Fitting a helical minibinder to a bacterial calcium-binding protein

A surface built from β-strands presents a binder with several kinds of chemistry side by side. On this target, a bacterial calcium-binding protein, the site mixed aliphatic and aromatic side chains with threonines and charged groups. A binder had to cover the nonpolar surface without depriving the neighbouring polar groups of water or other partners.

Target sequence: MTEQRNVRLGFETLEDRGVPAGVVRTSFHLGLLTLTGDNLNNSVRLQFGSTGRTVSILGLDNTVIAGPNFANGVRDISINMQGGNDLVLIWGGTLAGSVSMNMGQGSDRVIIGYTTIGNKLTITDPLGPIEVAITVATIQNSTAILSSPNDDTVTLVQSNFRGPFLLNTGNGADDVTLTGSNFNSSFLGLLGDGNDIIRLTNCFFGQPGVLDGGNGTDTLTQVGVIGTPVTISIP

Starting minibinder, 76 residues: DVEEKLEEIKEYGFSEEIAKKVKKFVEENPKFKEFMLETFISIGAKKPNYKIIKKMFEEFSPDELLKFHRAIQKIL

In silico complex, binder last:
Amino acid sequence: MTEQRNVRLGFETLEDRGVPAGVVRTSFHLGLLTLTGDNLNNSVRLQFGSTGRTVSILGLDNTVIAGPNFANGVRDISINMQGGNDLVLIWGGTLAGSVSMNMGQGSDRVIIGYTTIGNKLTITDPLGPIEVAITVATIQNSTAILSSPNDDTVTLVQSNFRGPFLLNTGNGADDVTLTGSNFNSSFLGLLGDGNDIIRLTNCFFGQPGVLDGGNGTDTLTQVGVIGTPVTISIP
Amino acid sequence: DVEEKLEEIKEYGFSEEIAKKVKKFVEENPKFKEFMLETFISIGAKKPNYKIIKKMFEEFSPDELLKFHRAIQKIL
Repeated sequence: MTEQRNVRLGFETLEDRGVPAGVVRTSFHLGLLTLTGDNLNNSVRLQFGSTGRTVSILGLDNTVIAGPNFANGVRDISINMQGGNDLVLIWGGTLAGSVSMNMGQGSDRVIIGYTTIGNKLTITDPLGPIEVAITVATIQNSTAILSSPNDDTVTLVQSNFRGPFLLNTGNGADDVTLTGSNFNSSFLGLLGDGNDIIRLTNCFFGQPGVLDGGNGTDTLTQVGVIGTPVTISIP
Repeated sequence: DVEEKLEEIKEYGFSEEIAKKVKKFVEENPKFKEFMLETFISIGAKKPNYKIIKKMFEEFSPDELLKFHRAIQKIL
């Protein structure tokens, strides 16, 4: 039976075989939940419970979760997505501890909504462009978004960043939009080289901060900003 | 009732202009109607609506969540 070029894996359909699937390995040990992707496209969805210590994990777009897809007693989450065009989606609930993610190589997306992170949020994207979209979130301690020299997009909407906030988009033509958001501690924005666009709308900055556009032609738009960061290298 | 929710949104201190933008958006995007109205009420009340958050988690794709995210940004 060689007429059909498809490989049948049990009861899978042709549509399932036509979408390459990545694997995200999970482990949970002593309060640390670890997610490790492979070099294929990996998409994962995390939901926090109401207690601050539970996490549910779901693979998207045929991403396979190899290991626990639910953990209780979670303190911190470490995510390393490695290569591929990856997605981390965090939606709803509360985590008492920290979330640290390295999105790795490729064109990556981080979507966080309606979520409280009780300690730190760190998003690192060392190789390739990233889109970060954060909506109605609260980070109780520090936030760091650190990207490599590619064209990045960072949009923060109606969110509270209570600890020190660091944004470093590296070189590239970056697009940063901060809307309806509070930065209650220090703010440091480093946009690197390239022609960057920065839009601040209805934001509050509670402590001294710096926004450094770097080299290139940068555009800053501000409406309804309280406590505007000191700008460097922005016309 | 959309008009009642828009009045509630304004009672929480959102401007008439914002309420008009919310109204336009929900009229143009029926799938998002309940979620946009309840998001602005939740923001205004400073109180999460866990039923809506759970329903969004269950019903929306990542691209739809990004569309929703961008809509909130544009309204504000």

All structures and outcomes described here were computed, and none was measured. In the starting model, binder helix 5 lay across the strands, while helices 3 and 4 reached target residues including W91, Y114 and Q158. Each variant was made from the best design so far, called the baseline, and was compared with it.

When L76M was evaluated, the variant was predicted to bind about as strongly as the baseline. L76, at the binder's C-terminus, had rested against target Q158 and T179. Methionine kept Q158, gave up T179 and formed a backbone hydrogen bond with target N202, while binder F68 lost touch with target Y114. These gains and losses may have balanced, and leucine was retained.

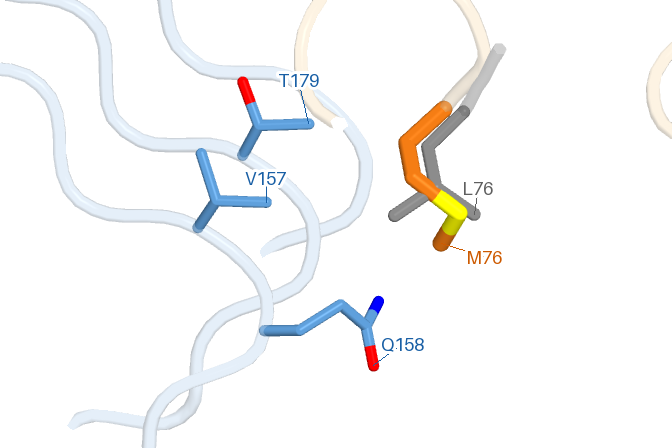
L76M near target V157, Q158 and T179, with the old side chain in gray, the new one in orange and target residues in blue. Only one of the repeated predictions is pictured each time, with dashes for its possible hydrogen bonds; the text counts only contacts that most of the models share.

The predicted effect of L65S on affinity was strongly detrimental. Binder L65, in helix 5, had lain against target L89 and W91, but the serine variant could not be placed reliably on the target. A small hydroxyl side chain was probably a poor substitute for leucine against such hydrophobic neighbours. The mutation was discarded.

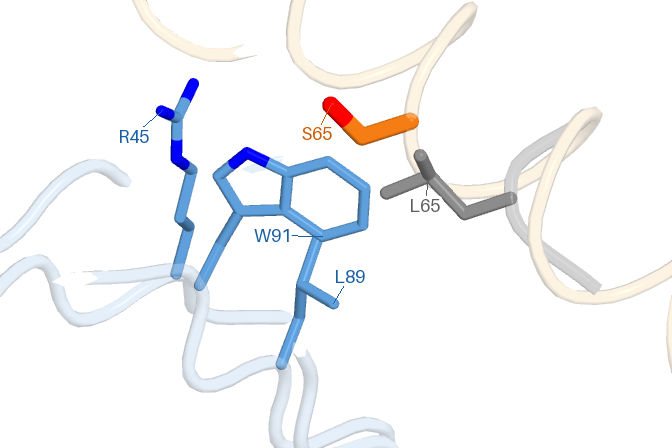
L65S with target R45, L89 and W91.

For the P62F variant, binding was predicted to deteriorate sharply. P62, at the start of binder helix 5, had touched target L87, and with phenylalanine no dependable binding arrangement emerged. Nonpolar character alone was apparently insufficient, perhaps because the aromatic ring needed more room than proline. The baseline stood.

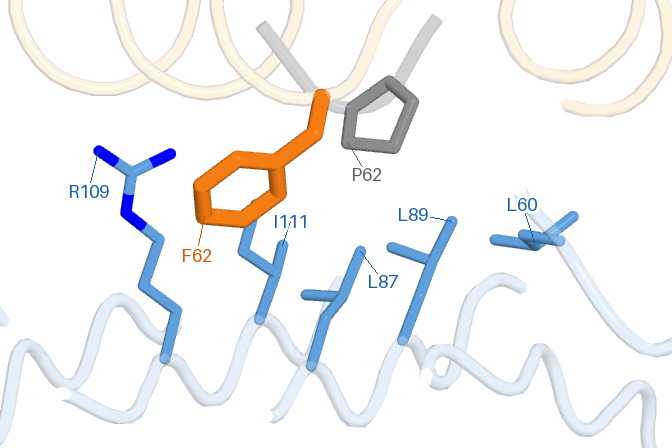
P62F among target L60, L87, L89, R109 and I111.

Grafting P62K onto the baseline greatly loosened its modelled grip on the target. The binder's position again became uncertain, so no lysine contact could be assigned in place of the one with target L87. Since both an aromatic and a flexible, charged replacement fared badly, proline's compact shape or its restraint on the backbone probably mattered. Proline stayed.

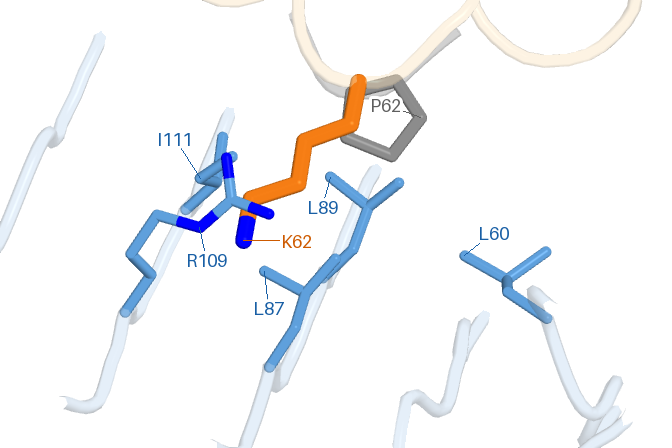
P62K, superimposed on the earlier design's pose, with target L60, L87, L89, R109 and I111.

Q73K yielded a binder predicted to grip the target far more firmly than the baseline. In helix 5, glutamine had lain against target V157, T177 and T179. Lysine instead contacted target D175 and formed a salt bridge with it, which a neutral amide cannot do. The binder also shifted: in helix 3, S42 gained a backbone hydrogen bond with target Q158, and I43 left target V136 to pack against N202 and form a backbone hydrogen bond there. Binder T39 lost its packing and hydrogen bond with target Y114. The benefit plausibly came from both the charge pair and the new seating, and Q73K became the baseline.

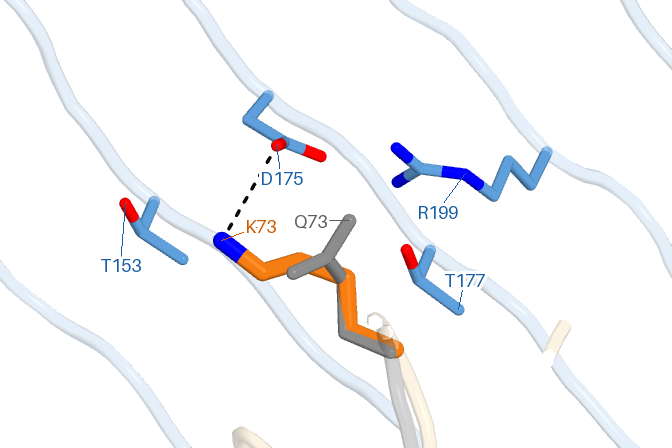
Q73K, with the old binder superimposed on the new pose, near target T153, D175, T177 and R199.

The binder with K54W was a much weaker predicted hit than the new baseline. K54, in helix 4, had leaned on target Y114. Tryptophan touched both Y114 and W91 of the target, but the backbone hydrogen bond between binder S42 and target Q158 disappeared. Accommodating the large ring may have disturbed the fit elsewhere, at a cost that the added aromatic contact did not repay. Lysine was kept.

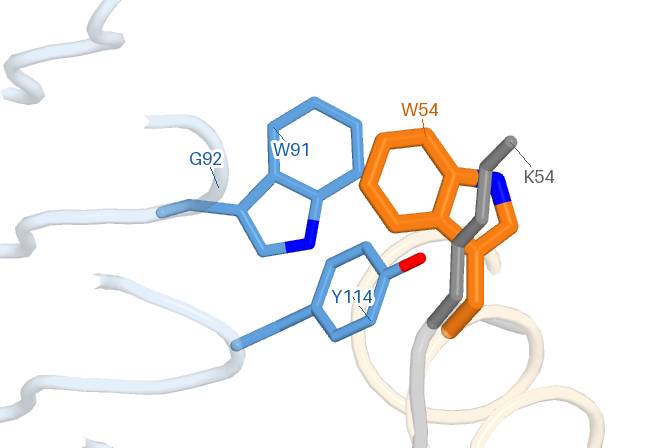
K54W beside target W91, G92 and Y114.

On evaluation, R70V was predicted to bind far more weakly than the baseline. R70, in binder helix 5, had formed a salt bridge with target E131, whereas valine scarcely reached that residue. Loss of the charge pair was the likely cause, and the modest helix propensity of β-branched valine may have added to it. The mutation was rejected.

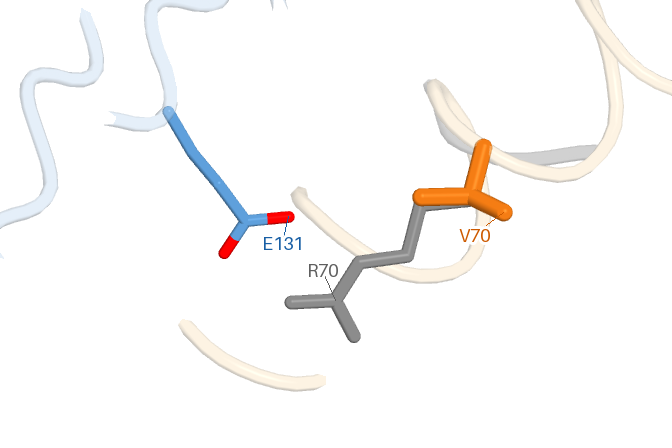
R70V with target E131.

The computed effect of H69F on affinity was beneficial. Histidine, in binder helix 5, had contacted target A133 and T155 and hydrogen-bonded to T135. Phenylalanine gave up that bond and settled against A133, T135 and V157, while binder I53 gained contact with target Y114. Threonine carries a methyl group as well as a hydroxyl, so together with alanine and valine it probably offered a surface suited to a nonpolar ring. The baseline became Q73K+H69F.

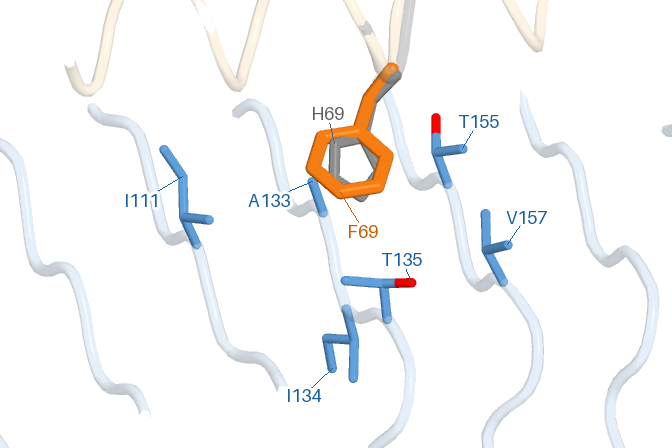
H69F among target I111, A133, I134, T135, T155 and V157.

With G44L, binding to the target was expected to deteriorate. G44, in binder helix 3, had only grazed target N202. Leucine made fuller contact with it, and binder F14 gained contact with target T201, so the contacts did not explain the decline. Glycine may have allowed a backbone conformation less accessible to leucine, and it was retained.

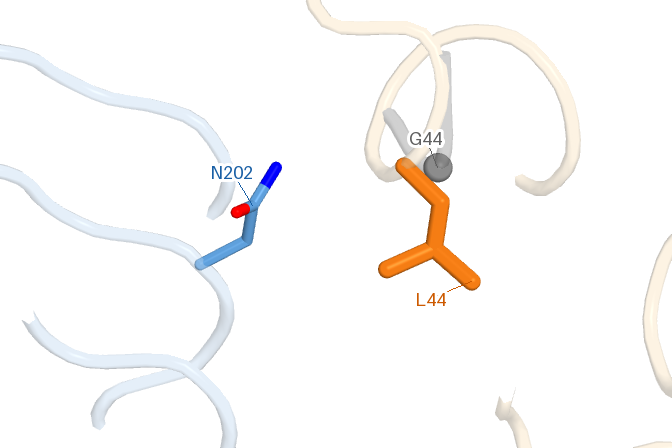
G44L beside target N202.

Introducing L76E into the baseline severely loosened its predicted grip. The binder's terminal leucine by now rested on target T179 and T201, and the glutamate variant had no well-defined position. Methionine had been tolerated here, although in the starting design, which suggested that this position needed nonpolar character more than a particular shape. The baseline was unchanged.

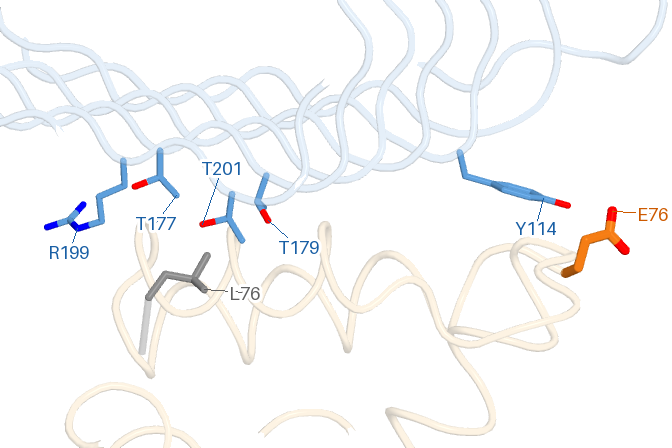
L76E, overlaid on the earlier design's pose, with target Y114, T177, T179, R199 and T201.

K33A produced a binder modelled to hold the target far less firmly than the baseline. Neither lysine nor alanine at this helix 3 position made a consistent target contact, yet the variant docked differently. Direct contacts therefore offered no explanation, though an indirect effect on the binder's fold or charge distribution was possible. K33 was kept.

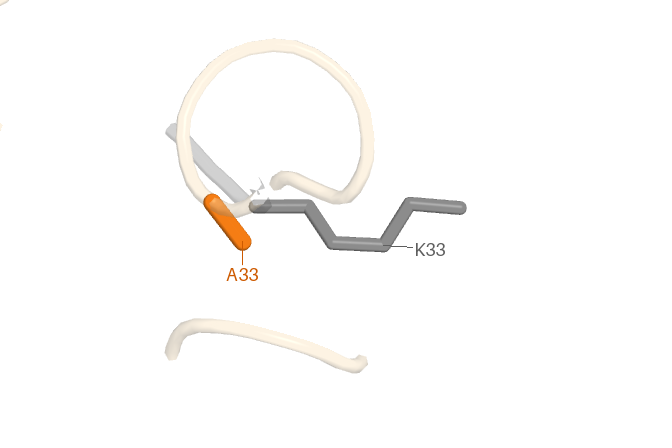
K33A, with the old binder overlaid on the new pose and no target residue close enough to be drawn.

The binder with S42T was predicted to be a hit comparable to the baseline. Serine, in helix 3, had engaged target Q158 through both backbone and side-chain hydrogen bonding. Threonine lost the backbone interaction but kept the other, so conserving the hydroxyl may have been enough. With no clear gain, the mutation was not carried forward.

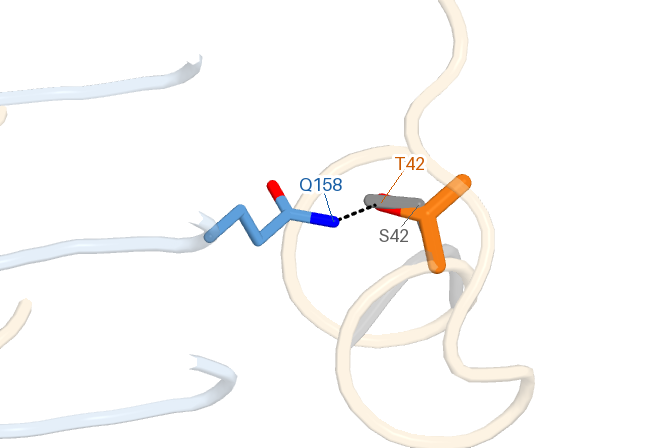
S42T next to target Q158.

Evaluation of K46G gave a binder expected to bind about as strongly as the baseline. The position lay in the loop between binder helices 3 and 4, and neither residue engaged the target persistently. The side chain apparently contributed little, and the loop seemed to tolerate added flexibility there. The baseline remained as it was.

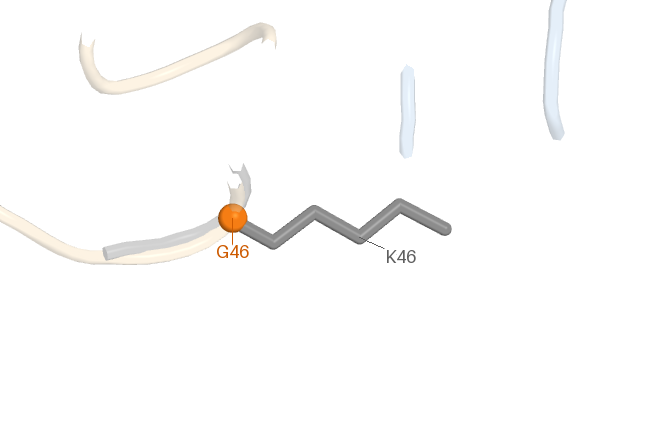
K46G, with no target residue near enough to be shown.

The effect of K54E on predicted affinity was highly detrimental. Where binder K54 had lain against target Y114, the glutamate variant gave no trustworthy complex. Lysine offers an aromatic ring a long methylene chain and a positive charge, whereas glutamate is shorter and negative. Taken with K54W, this suggested a preference for a slender, positively charged side chain, and lysine stayed.

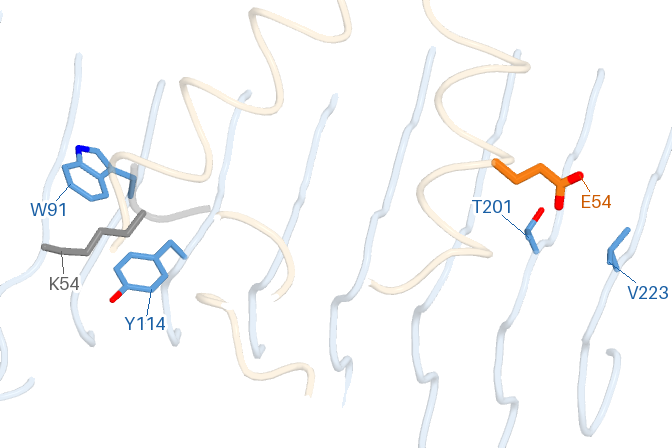
K54E, placed on the earlier design's pose, with target W91, Y114, T201 and V223.

For the F57W variant, modelled binding deteriorated. In the baseline, F57 of binder helix 4 sat among target L89, W91, I111, G113 and T135. Tryptophan kept W91 but otherwise lay against target R45 and Q47, and binder E58 lost its contact with W91. The larger ring seemed to fit the hydrophobic patch poorly and to move toward more polar neighbours. Phenylalanine was retained.

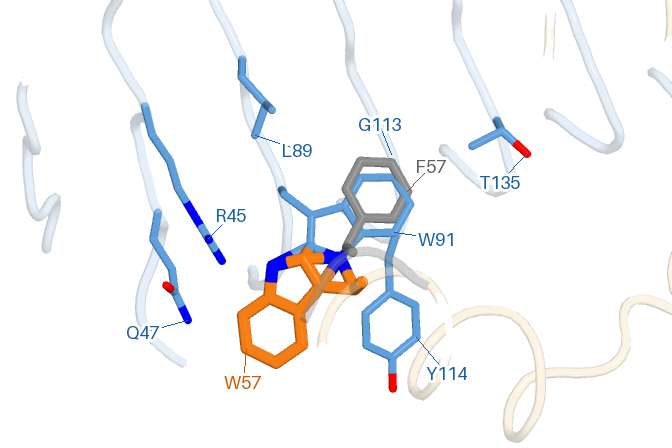
F57W with target R45, Q47, L89, W91, G113, Y114 and T135.

Grafting L65W onto the baseline loosened its computed grip. Binder L65 at this stage touched target I111, whereas tryptophan reached target W91 and T135. Both were also partners of binder F57, which lost its contacts with target L89 and I111. The new ring probably competed with F57 for space. Alongside L65S, this pointed to a need for a hydrophobic residue of moderate size, and leucine was kept.

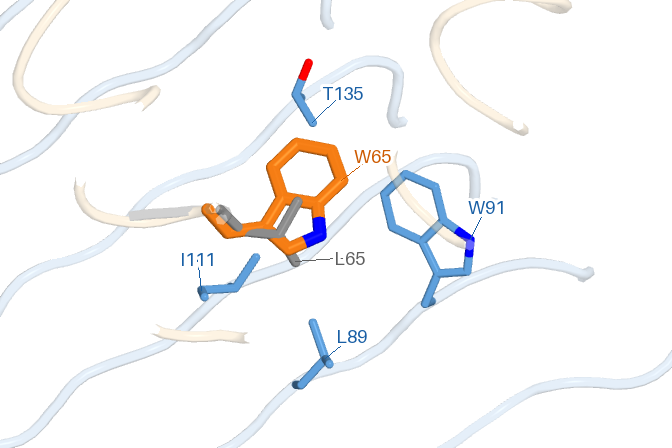
L65W among target L89, W91, I111 and T135.

K47S gave a binder predicted to grip much less firmly than the baseline. K47, in the loop after binder helix 3, had only brushed target Q158, yet the serine variant could not be docked with any certainty. So marginal a contact did not account for so large a loss, and an effect on loop conformation or charge remained conjecture. The mutation was discarded.

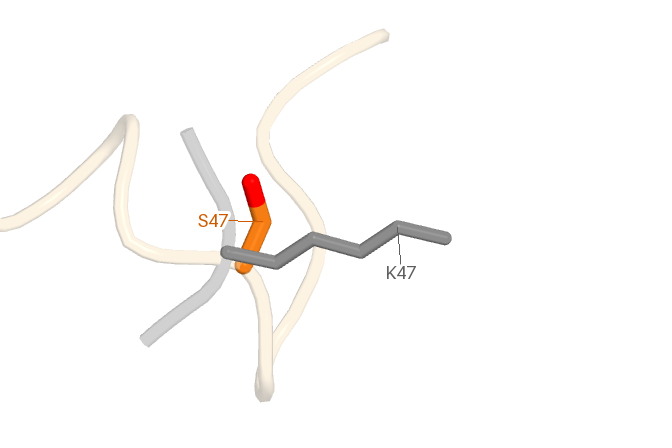
K47S, superimposed on the earlier design's pose, with no target residue close enough to appear.

The best design overall was Q73K+H69F, which had a confidently modelled interface and was predicted to bind far better than the starting minibinder.

Final sequence: DVEEKLEEIKEYGFSEEIAKKVKKFVEENPKFKEFMLETFISIGAKKPNYKIIKKMFEEFSPDELLKFFRAIKKIL

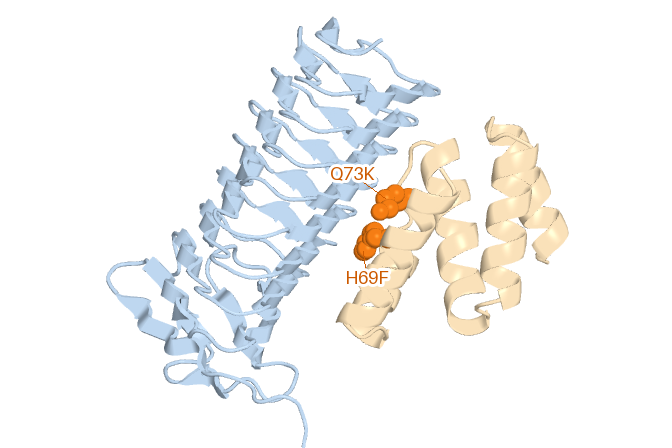
The whole final complex, with the target in pale blue, the binder in pale orange and the side chains changed by Q73K+H69F as orange spheres.

The predictions favored a binder that covered the target's strands with nonpolar side chains of well-matched size. Binder F57 and L65 shared the patch around target I111, F69 covered target A133, T135 and V157, and compact P62 met target L87. Binder position 76 suited leucine or, in the starting design, methionine. Around these contacts, the models favored complementary charges, with binder K73 facing target D175 and binder R70 facing target E131. Binder D63 also paired with target R109, although no mutation tested it. At the target's loops, the preferred design placed K54 against target Y114 and a small hydroxyl residue at binder position 42 beside target Q158.

The predictions disfavored tryptophan at binder positions 54, 57 and 65, phenylalanine or lysine at 62, serine at 65, glutamate at 54 or 76, and loss of the salt bridge at 70. They also favored leaving binder K33, G44 and K47 in place, since having little or no contact with the target did not make a residue safe to change.